# Shaping an antibody interface against a halobacterial output domain

The starting design was an antibody Fv modelled against a halobacterial output domain-containing protein from Natrialbaceae, possibly a single domain of that protein.

Target: MHPALATALDRIAARKGCAPTALPPLYEAVDPEALAAVLESNPDVTVRFEYAGYRVVLGPGPDEVGVIDSRG

Starting Fv: VH: QVQLQQSGPGLVKPSQTLSLTCGISGDSTKKKIIVYNWLRQSPSRGLEWLGRTIIFGEVENDYAVSMKSRITINPDTSRNQFSLQLNSVTPEDTAVYYCARSSDDDDDDTVDGFGVWGRGTLVTVSS VL: QSVLTQPPSASGTPGQRVTISCSGSSSYKLILPVNWYQQVPGKPPKLLIYYNNKRPSGVSDRFSGSKSGTSASLAISGLQSEDEADYYCEALVDGPSNGVFGGGTKLTVL

Predicted structure:
Amino acid sequence: MHPALATALDRIAARKGCAPTALPPLYEAVDPEALAAVLESNPDVTVRFEYAGYRVVLGPGPDEVGVIDSRG
Amino acid sequence: QVQLQQSGPGLVKPSQTLSLTCGISGDSTKKKIIVYNWLRQSPSRGLEWLGRTIIFGEVENDYAVSMKSRITINPDTSRNQFSLQLNSVTPEDTAVYYCARSSDDDDDDTVDGFGVWGRGTLVTVSS
Amino acid sequence: QSVLTQPPSASGTPGQRVTISCSGSSSYKLILPVNWYQQVPGKPPKLLIYYNNKRPSGVSDRFSGSKSGTSASLAISGLQSEDEADYYCEALVDGPSNGVFGGGTKLTVL
């Protein structure tokens, strides 16, 4: 799993007060391998997706992680 | 420290556009995600979130479902401010309007809570 | 009515511990963190608790929050006259709603 994605999942789990394994299936939101490939091949890319009631924003770079409440 | 200063007219006629501006001072550039919000409060509906502008490299705007057809929020980085426009107002839009900043969590940049609030602007919609 | 239900009022005497509940409807779950706000009359809301149980810098540890399944609770220990205010919970609820606020609880310090 790409480090930025793992960080996002850990933050969502912490905010829900549950273990990461109790989160909804990730593959229902994204393909984790395809997402990792895009992030690794394009250093300036930002990827966005909705997961578990949050908007996840990854990149640019491996340390850039945003987890935003999905209000809309 | 971040401070928010609201301005705009307190009286608007029905069917006109409500326009408010929120000035921003003291916002740290260390935050990767910057989120500014508009909310309102009335006795009949209580506190309501209207929408936000999210700055994370690019700008994204989210609007409450009930407001999407009438609302526009625009950041203006050259003036350190952001605005609210609400079209076609009725007396039911009478409320105290607040601007607010998210990202008040020392542990990460993505806090959803409204940590900094403007003082509020009472807007009355009346003939 | 608000999707989040709070008691309309609460009261206590100085030094007591008071709790304020916030719950979703029977058809909805609280799937996102709950935040709590204090509002003194004539002032904007102030963030007291975020992510269920965390306090912003400058908020007294007399305020604590918890969440259990479909409900959340704000606790105020060592009640003081300055705590007399309205208290609001906020969260997304499961369903088509955007982030929502509870209807508020007016706390009276006797």

All structures and binding outcomes described here were computed, and none came from an assay. Residues are numbered sequentially along each chain, without an antibody numbering scheme.

The heavy chain lay across the target's strands. Heavy-chain I33 and I54 rested on target I68, and F56 on target V57. Around these nonpolar contacts, heavy-chain K32 paired with target E64, E60 with target R48 and R55, and D62 with target R55. Heavy-chain R52 hydrogen-bonded to the backbone of target D69 and lay against target R71, which formed a salt bridge with light-chain E90. On the target's helix, R11 met heavy-chain D108, while R15 met light-chain P33 and Y51.

Each mutant was built from, and compared with, the best design so far, called the current lead.

## The CDR-H1, CDR-H2 and CDR-L1 contacts

The heavy-chain K32R and I33Y mutant was predicted to bind about as well as the current lead, and was not kept. R32 gave up the salt bridge to target E64 and lay against target V65. Y33 still covered target I68, adding contact with G66 and a hydrogen bond to the V67 backbone. Gains and losses may have cancelled.

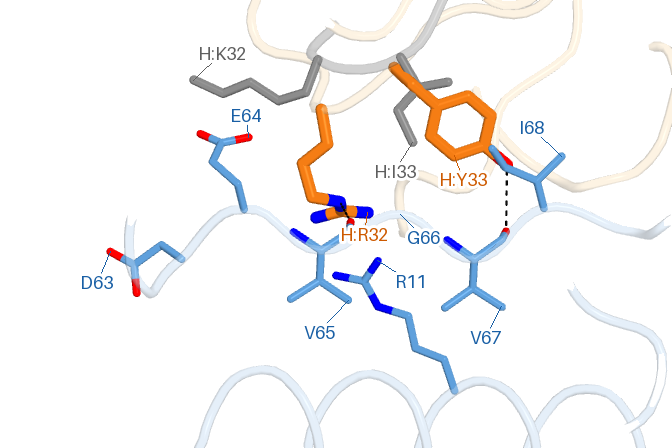
Heavy-chain K32R and I33Y near target E64, V65 and I68, with old side chains gray, new ones orange and target residues blue. Each close-up shows one of several predicted models, with close polar atoms joined by dashes; the text counts only contacts that most of the models share.

For heavy-chain I33V with D112Y, predicted binding deteriorated. No reliable pose emerged. Valine shortened a side chain that had rested on target I68, and tyrosine removed a charge from a CDR-H3 position without stable contact, but either could have been responsible.

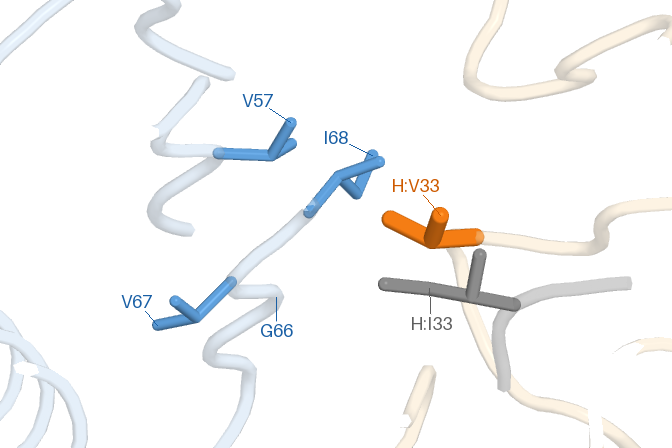
Heavy-chain I33V near target V57 and I68.

Light-chain P33D was modelled as likely on a par with the current lead, which stayed in place. Aspartate exchanged proline's packing against target R15 for a salt bridge to it and a hydrogen bond to target Y54. These bonds may only have repaid the lost packing and the cost of stripping water from a charge.

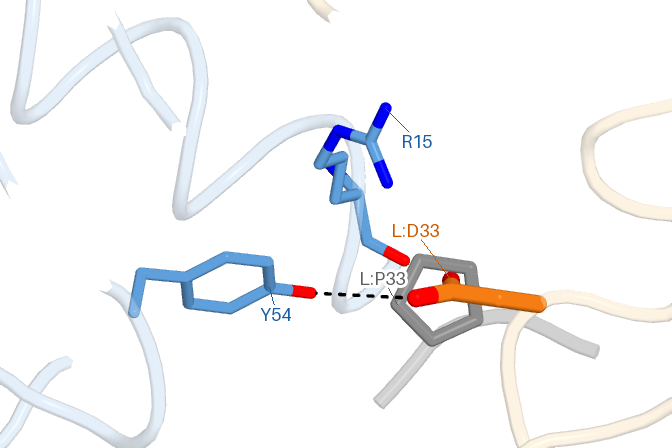
Light-chain P33D beside target R15 and Y54.

With heavy-chain R52L and light-chain P33I, predicted affinity declined steeply. The complex could not be placed with confidence. Leucine could not reproduce arginine's hydrogen bond to the target D69 backbone, although the simultaneous change beside target R15 left the cause open.

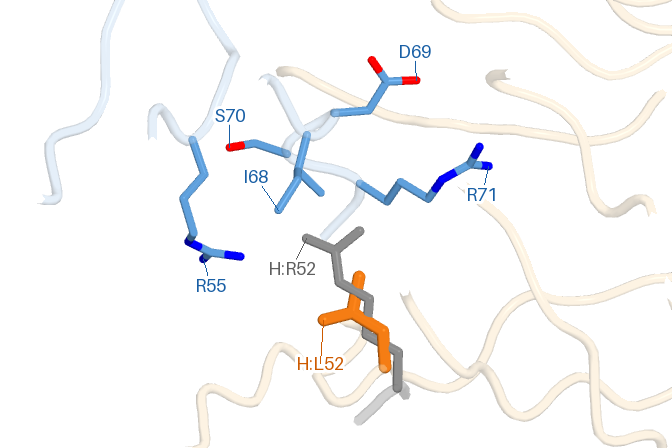
Heavy-chain R52L near target R55, D69 and R71.

The heavy-chain F56V mutant showed essentially unchanged computed binding and was set aside. Valine touched target V57 as phenylalanine had, suggesting that this contact did not need an aromatic ring.

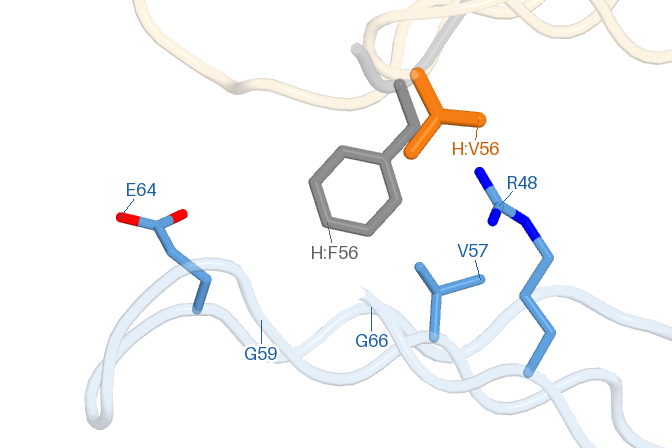
Heavy-chain F56V beside target V57.

## CDR-H3 near the target helix

Heavy-chain D108T with V111P was predicted to bind better and became the current lead. T108 lost the aspartate's contact with target R11, and position 111 had no stable contact before or after. Elsewhere, heavy-chain W49 reached target G72 and light-chain L92 reached target R71. Proline may have stiffened the loop, but the contacts did not single out either substitution.

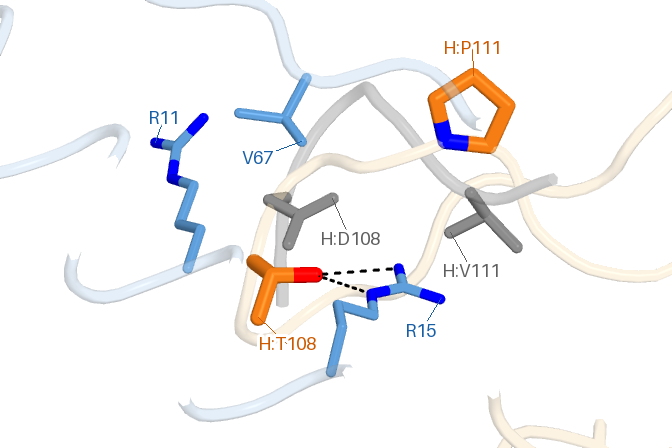
Heavy-chain D108T and V111P near target R11, R15 and V67.

For heavy-chain T110D, predicted binding improved, and the substitution was carried forward. Threonine had made no lasting contact. Aspartate formed a salt bridge with target R11, packed against G66 and V67, and hydrogen-bonded to the V67 backbone. Engaging both helix and strand probably outweighed the loss of packing between heavy-chain F114 and target R71.

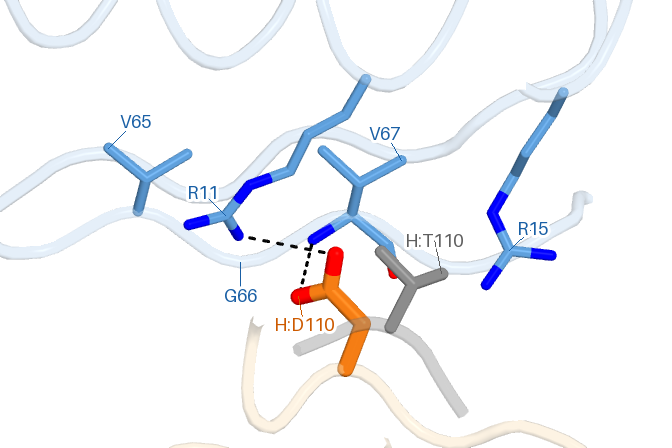
Heavy-chain T110D beside target R11, G66 and V67.

## Around target I68, R15 and R71

Heavy-chain I54V with light-chain P33I was modelled as likely a looser binder than the current lead. V54 still met target I68, whereas light-chain I33 only grazed target R15 and Y54. Weaker packing on R15 was a plausible cause, though the shorter valine could also have contributed.

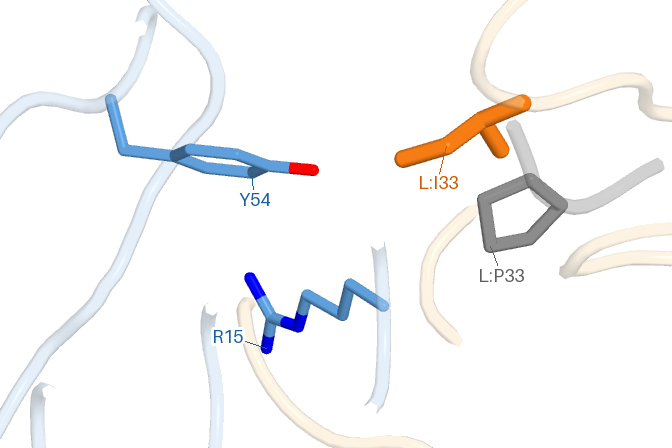
Light-chain P33I beside target R15 and Y54.

With heavy-chain F114D, predicted affinity fell sharply. Phenylalanine had only brushed target R71, and aspartate made no stable contact. The pose shifted, with heavy-chain D106 now pairing with target R15. So large an effect suggested that the ring supported the antibody's own structure at the base of CDR-H3.

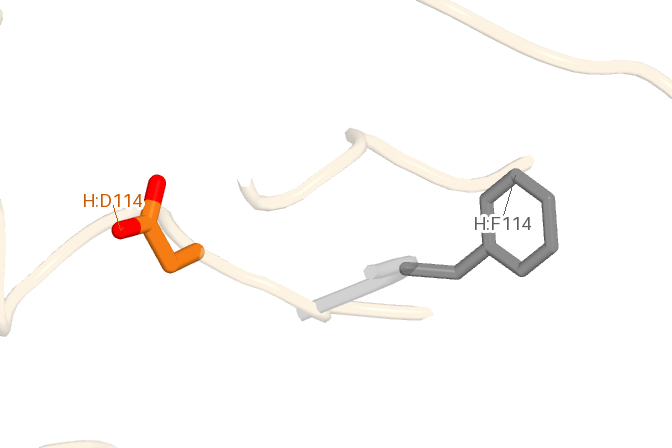
Heavy-chain F114D, with the old binder overlaid on the new pose and no target residue near enough to draw.

The heavy-chain R52I mutant showed greatly reduced computed binding. No dependable pose was found. In the current lead, arginine had bound target D69 through both a backbone hydrogen bond and a salt bridge, while lying against target R71. Those interactions apparently outweighed repulsion from target R55 and R71, and their loss would also account for the earlier leucine result.

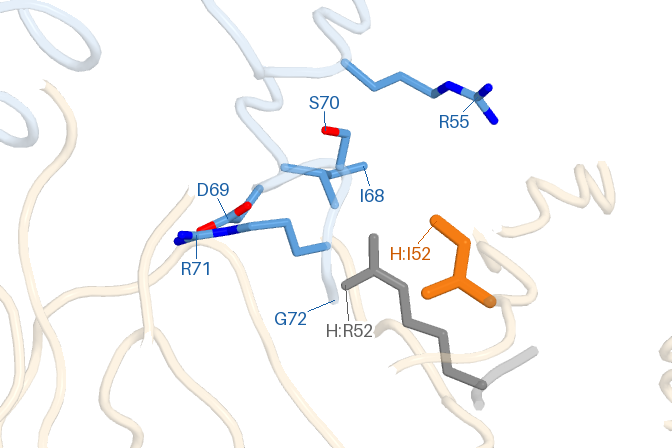
Heavy-chain R52I near target R55, D69 and R71.

Light-chain E90D was predicted to bind about as well as the current lead, and was not adopted. The shorter acid preserved the salt bridge to target R71, so charge seemed to matter more than reach. Added contacts elsewhere, including heavy-chain F114 on target R71, brought no net benefit.

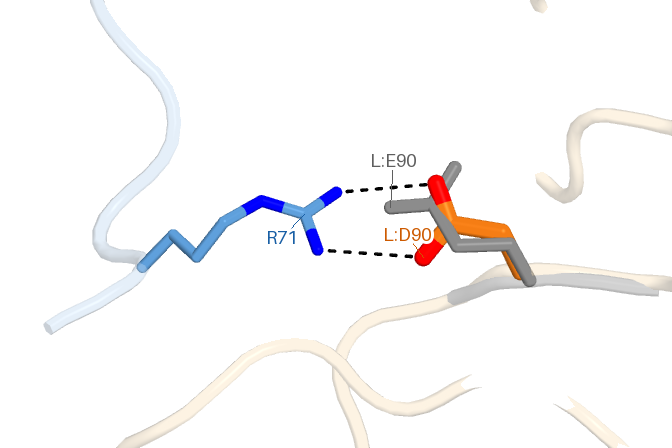
Light-chain E90D beside target R71, with the old binder overlaid on the new pose.

## The light-chain loops and their heavy-chain neighbours

For light-chain P33D, now tested with the altered CDR-H3, predicted binding deteriorated. Aspartate kept the packing on target R15 and added a salt bridge, but it also sat close to target D69. Repulsion between these acids may have offset the gain in this background.

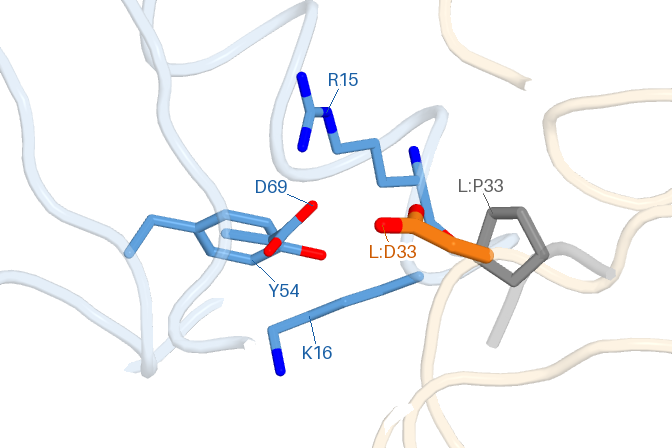
Light-chain P33D near target R15, Y54 and D69.

Heavy-chain P111S with light-chain S97G was modelled as likely weaker than the current lead. P111 had by now settled against target I68, and serine lost that contact. Serine 97 of the light chain had only skimmed the target's tail, whereas glycine formed a backbone hydrogen bond with target G72. That bond may have been too little to offset lost packing and greater flexibility.

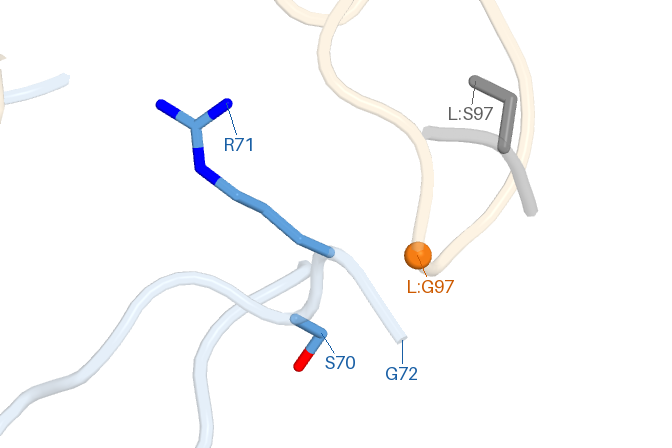
Light-chain S97G near target S70, R71 and G72, with the old binder overlaid on the new pose.

With heavy-chain P111Y and light-chain L32H, predicted affinity declined. Tyrosine abandoned target I68 and scarcely reached target R15. Light-chain L32 had lightly touched target K16 and Y54, and histidine grazed only Y54. Both mutants lacking heavy-chain P111 thus lost its I68 contact, which suggested a role for proline, although each carried a second substitution.

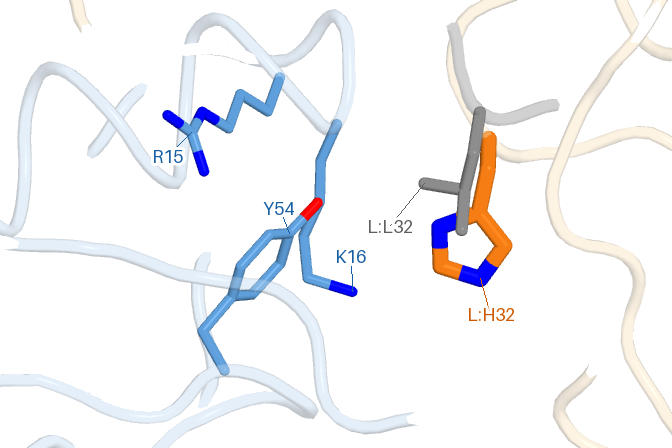
Light-chain L32H near target K16 and Y54.

The heavy-chain G57S and D109N mutant showed improved computed binding and became the current lead. Neither original residue had held a target contact. S57 just brushed target T46, N109 remained free, and light-chain S97 gained a backbone hydrogen bond to target G72. These small changes did not clearly explain the gain.

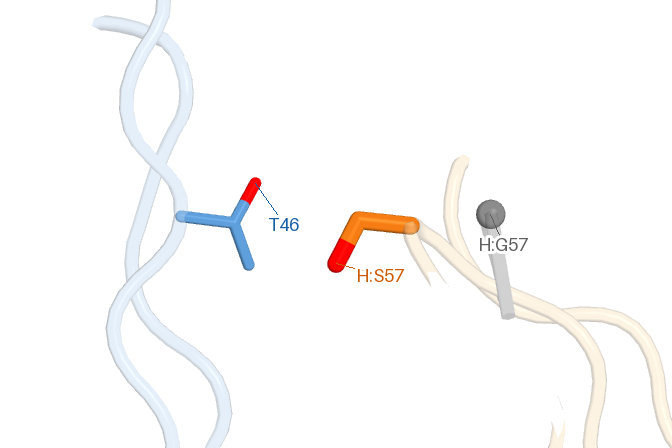
Heavy-chain G57S near target T46.

Light-chain L32D was predicted to bind far worse than the current lead. Aspartate lay against target K16, as leucine had, without forming a salt bridge. New salt bridges appeared elsewhere, but heavy-chain I33 lost its packing on target V57, and T108 and D110 lost theirs on target R11. The added charge seemed to disturb the wider fit.

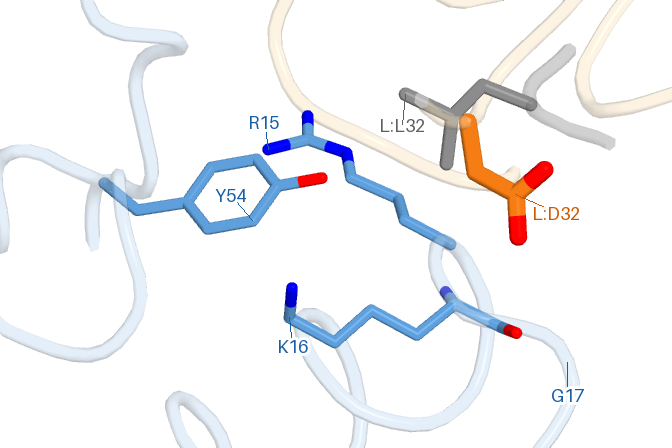
Light-chain L32D beside target K16 and Y54.

For light-chain P33D in this newer background, predicted binding deteriorated greatly. Aspartate again paired with target R15 and hydrogen-bonded to target Y54. However, heavy-chain T108 and D110 lost their packing on target R11, and the D110 salt bridge passed to heavy-chain D105. Across these backgrounds, an acid here never helped, and it seemed to become costly once CDR-H3 had its own grip on the helix.

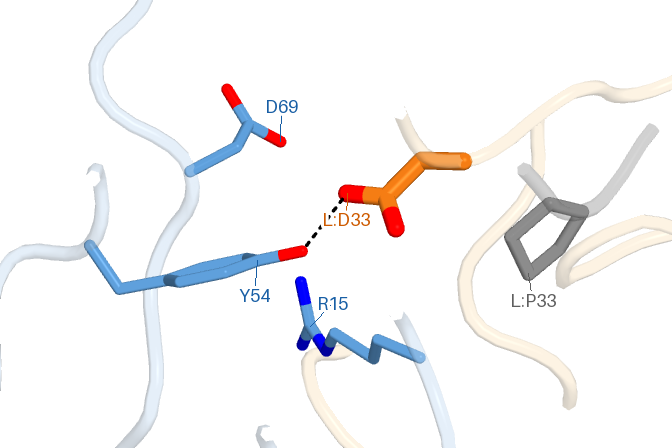
Light-chain P33D beside target R15, Y54 and D69.

Heavy-chain D107G with light-chain S97R was modelled as likely much looser than the current lead. Heavy-chain position 107 made no stable contact in either form. Light-chain R97 lost the backbone bond to target G72, and target R15 traded its salt bridge with heavy-chain D112 for one with D110. A bulky cation near the target's tail or a more flexible CDR-H3 could have been responsible.

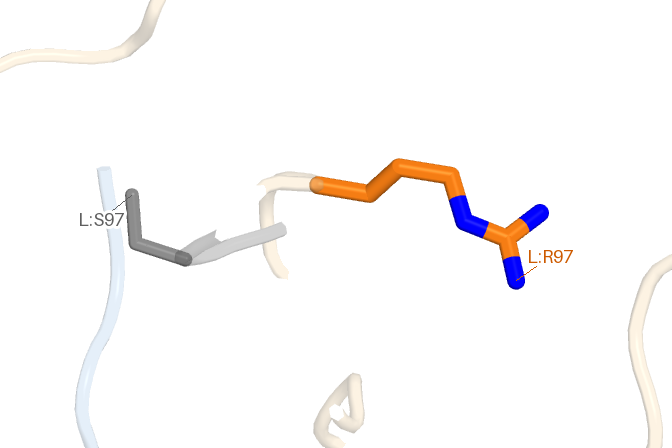
Light-chain S97R, with the old binder overlaid on the new pose and no target residue near enough to draw.

## What the target asks of a binder

The best design carried heavy-chain G57S, D108T, D109N, T110D and V111P, with the light chain unchanged. It was predicted to bind far better than the starting Fv, and its interface was modelled with moderate confidence.

Final Fv: VH: QVQLQQSGPGLVKPSQTLSLTCGISGDSTKKKIIVYNWLRQSPSRGLEWLGRTIIFSEVENDYAVSMKSRITINPDTSRNQFSLQLNSVTPEDTAVYYCARSSDDDDTNDPDGFGVWGRGTLVTVSS VL: QSVLTQPPSASGTPGQRVTISCSGSSSYKLILPVNWYQQVPGKPPKLLIYYNNKRPSGVSDRFSGSKSGTSASLAISGLQSEDEADYYCEALVDGPSNGVFGGGTKLTVL

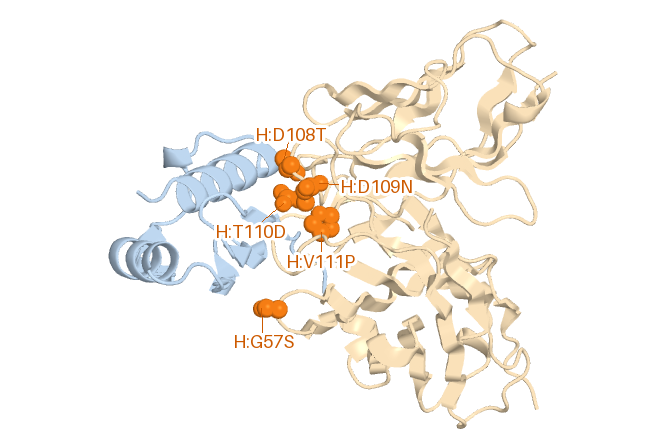
The final complex, with the target pale blue, the binder pale orange and side chains that differ from the start as orange spheres.

The predictions favored a nonpolar centre surrounded by precisely placed charges. Heavy-chain I33, I54 and P111 covered target I68, while a hydrophobic residue at heavy-chain 56, large or small, met target V57. Heavy-chain R52 engaged target D69, and D110 linked target R11 to the V67 backbone. Further acids answered the target's basic residues: heavy-chain E60 and D62 at R48 and R55, heavy-chain D112 at R15, light-chain D94 at K16, and either acid at light-chain 90 for R71.

The predictions disfavored aliphatic replacements for heavy-chain R52 and acids in place of heavy-chain F114 or light-chain L32 and P33. More tentatively, they favored keeping proline at heavy-chain 111 and a small residue at light-chain 97. Although the target's surface was rich in arginine, an added acid improved predicted binding only where it supplied new contacts while leaving the main ones in place.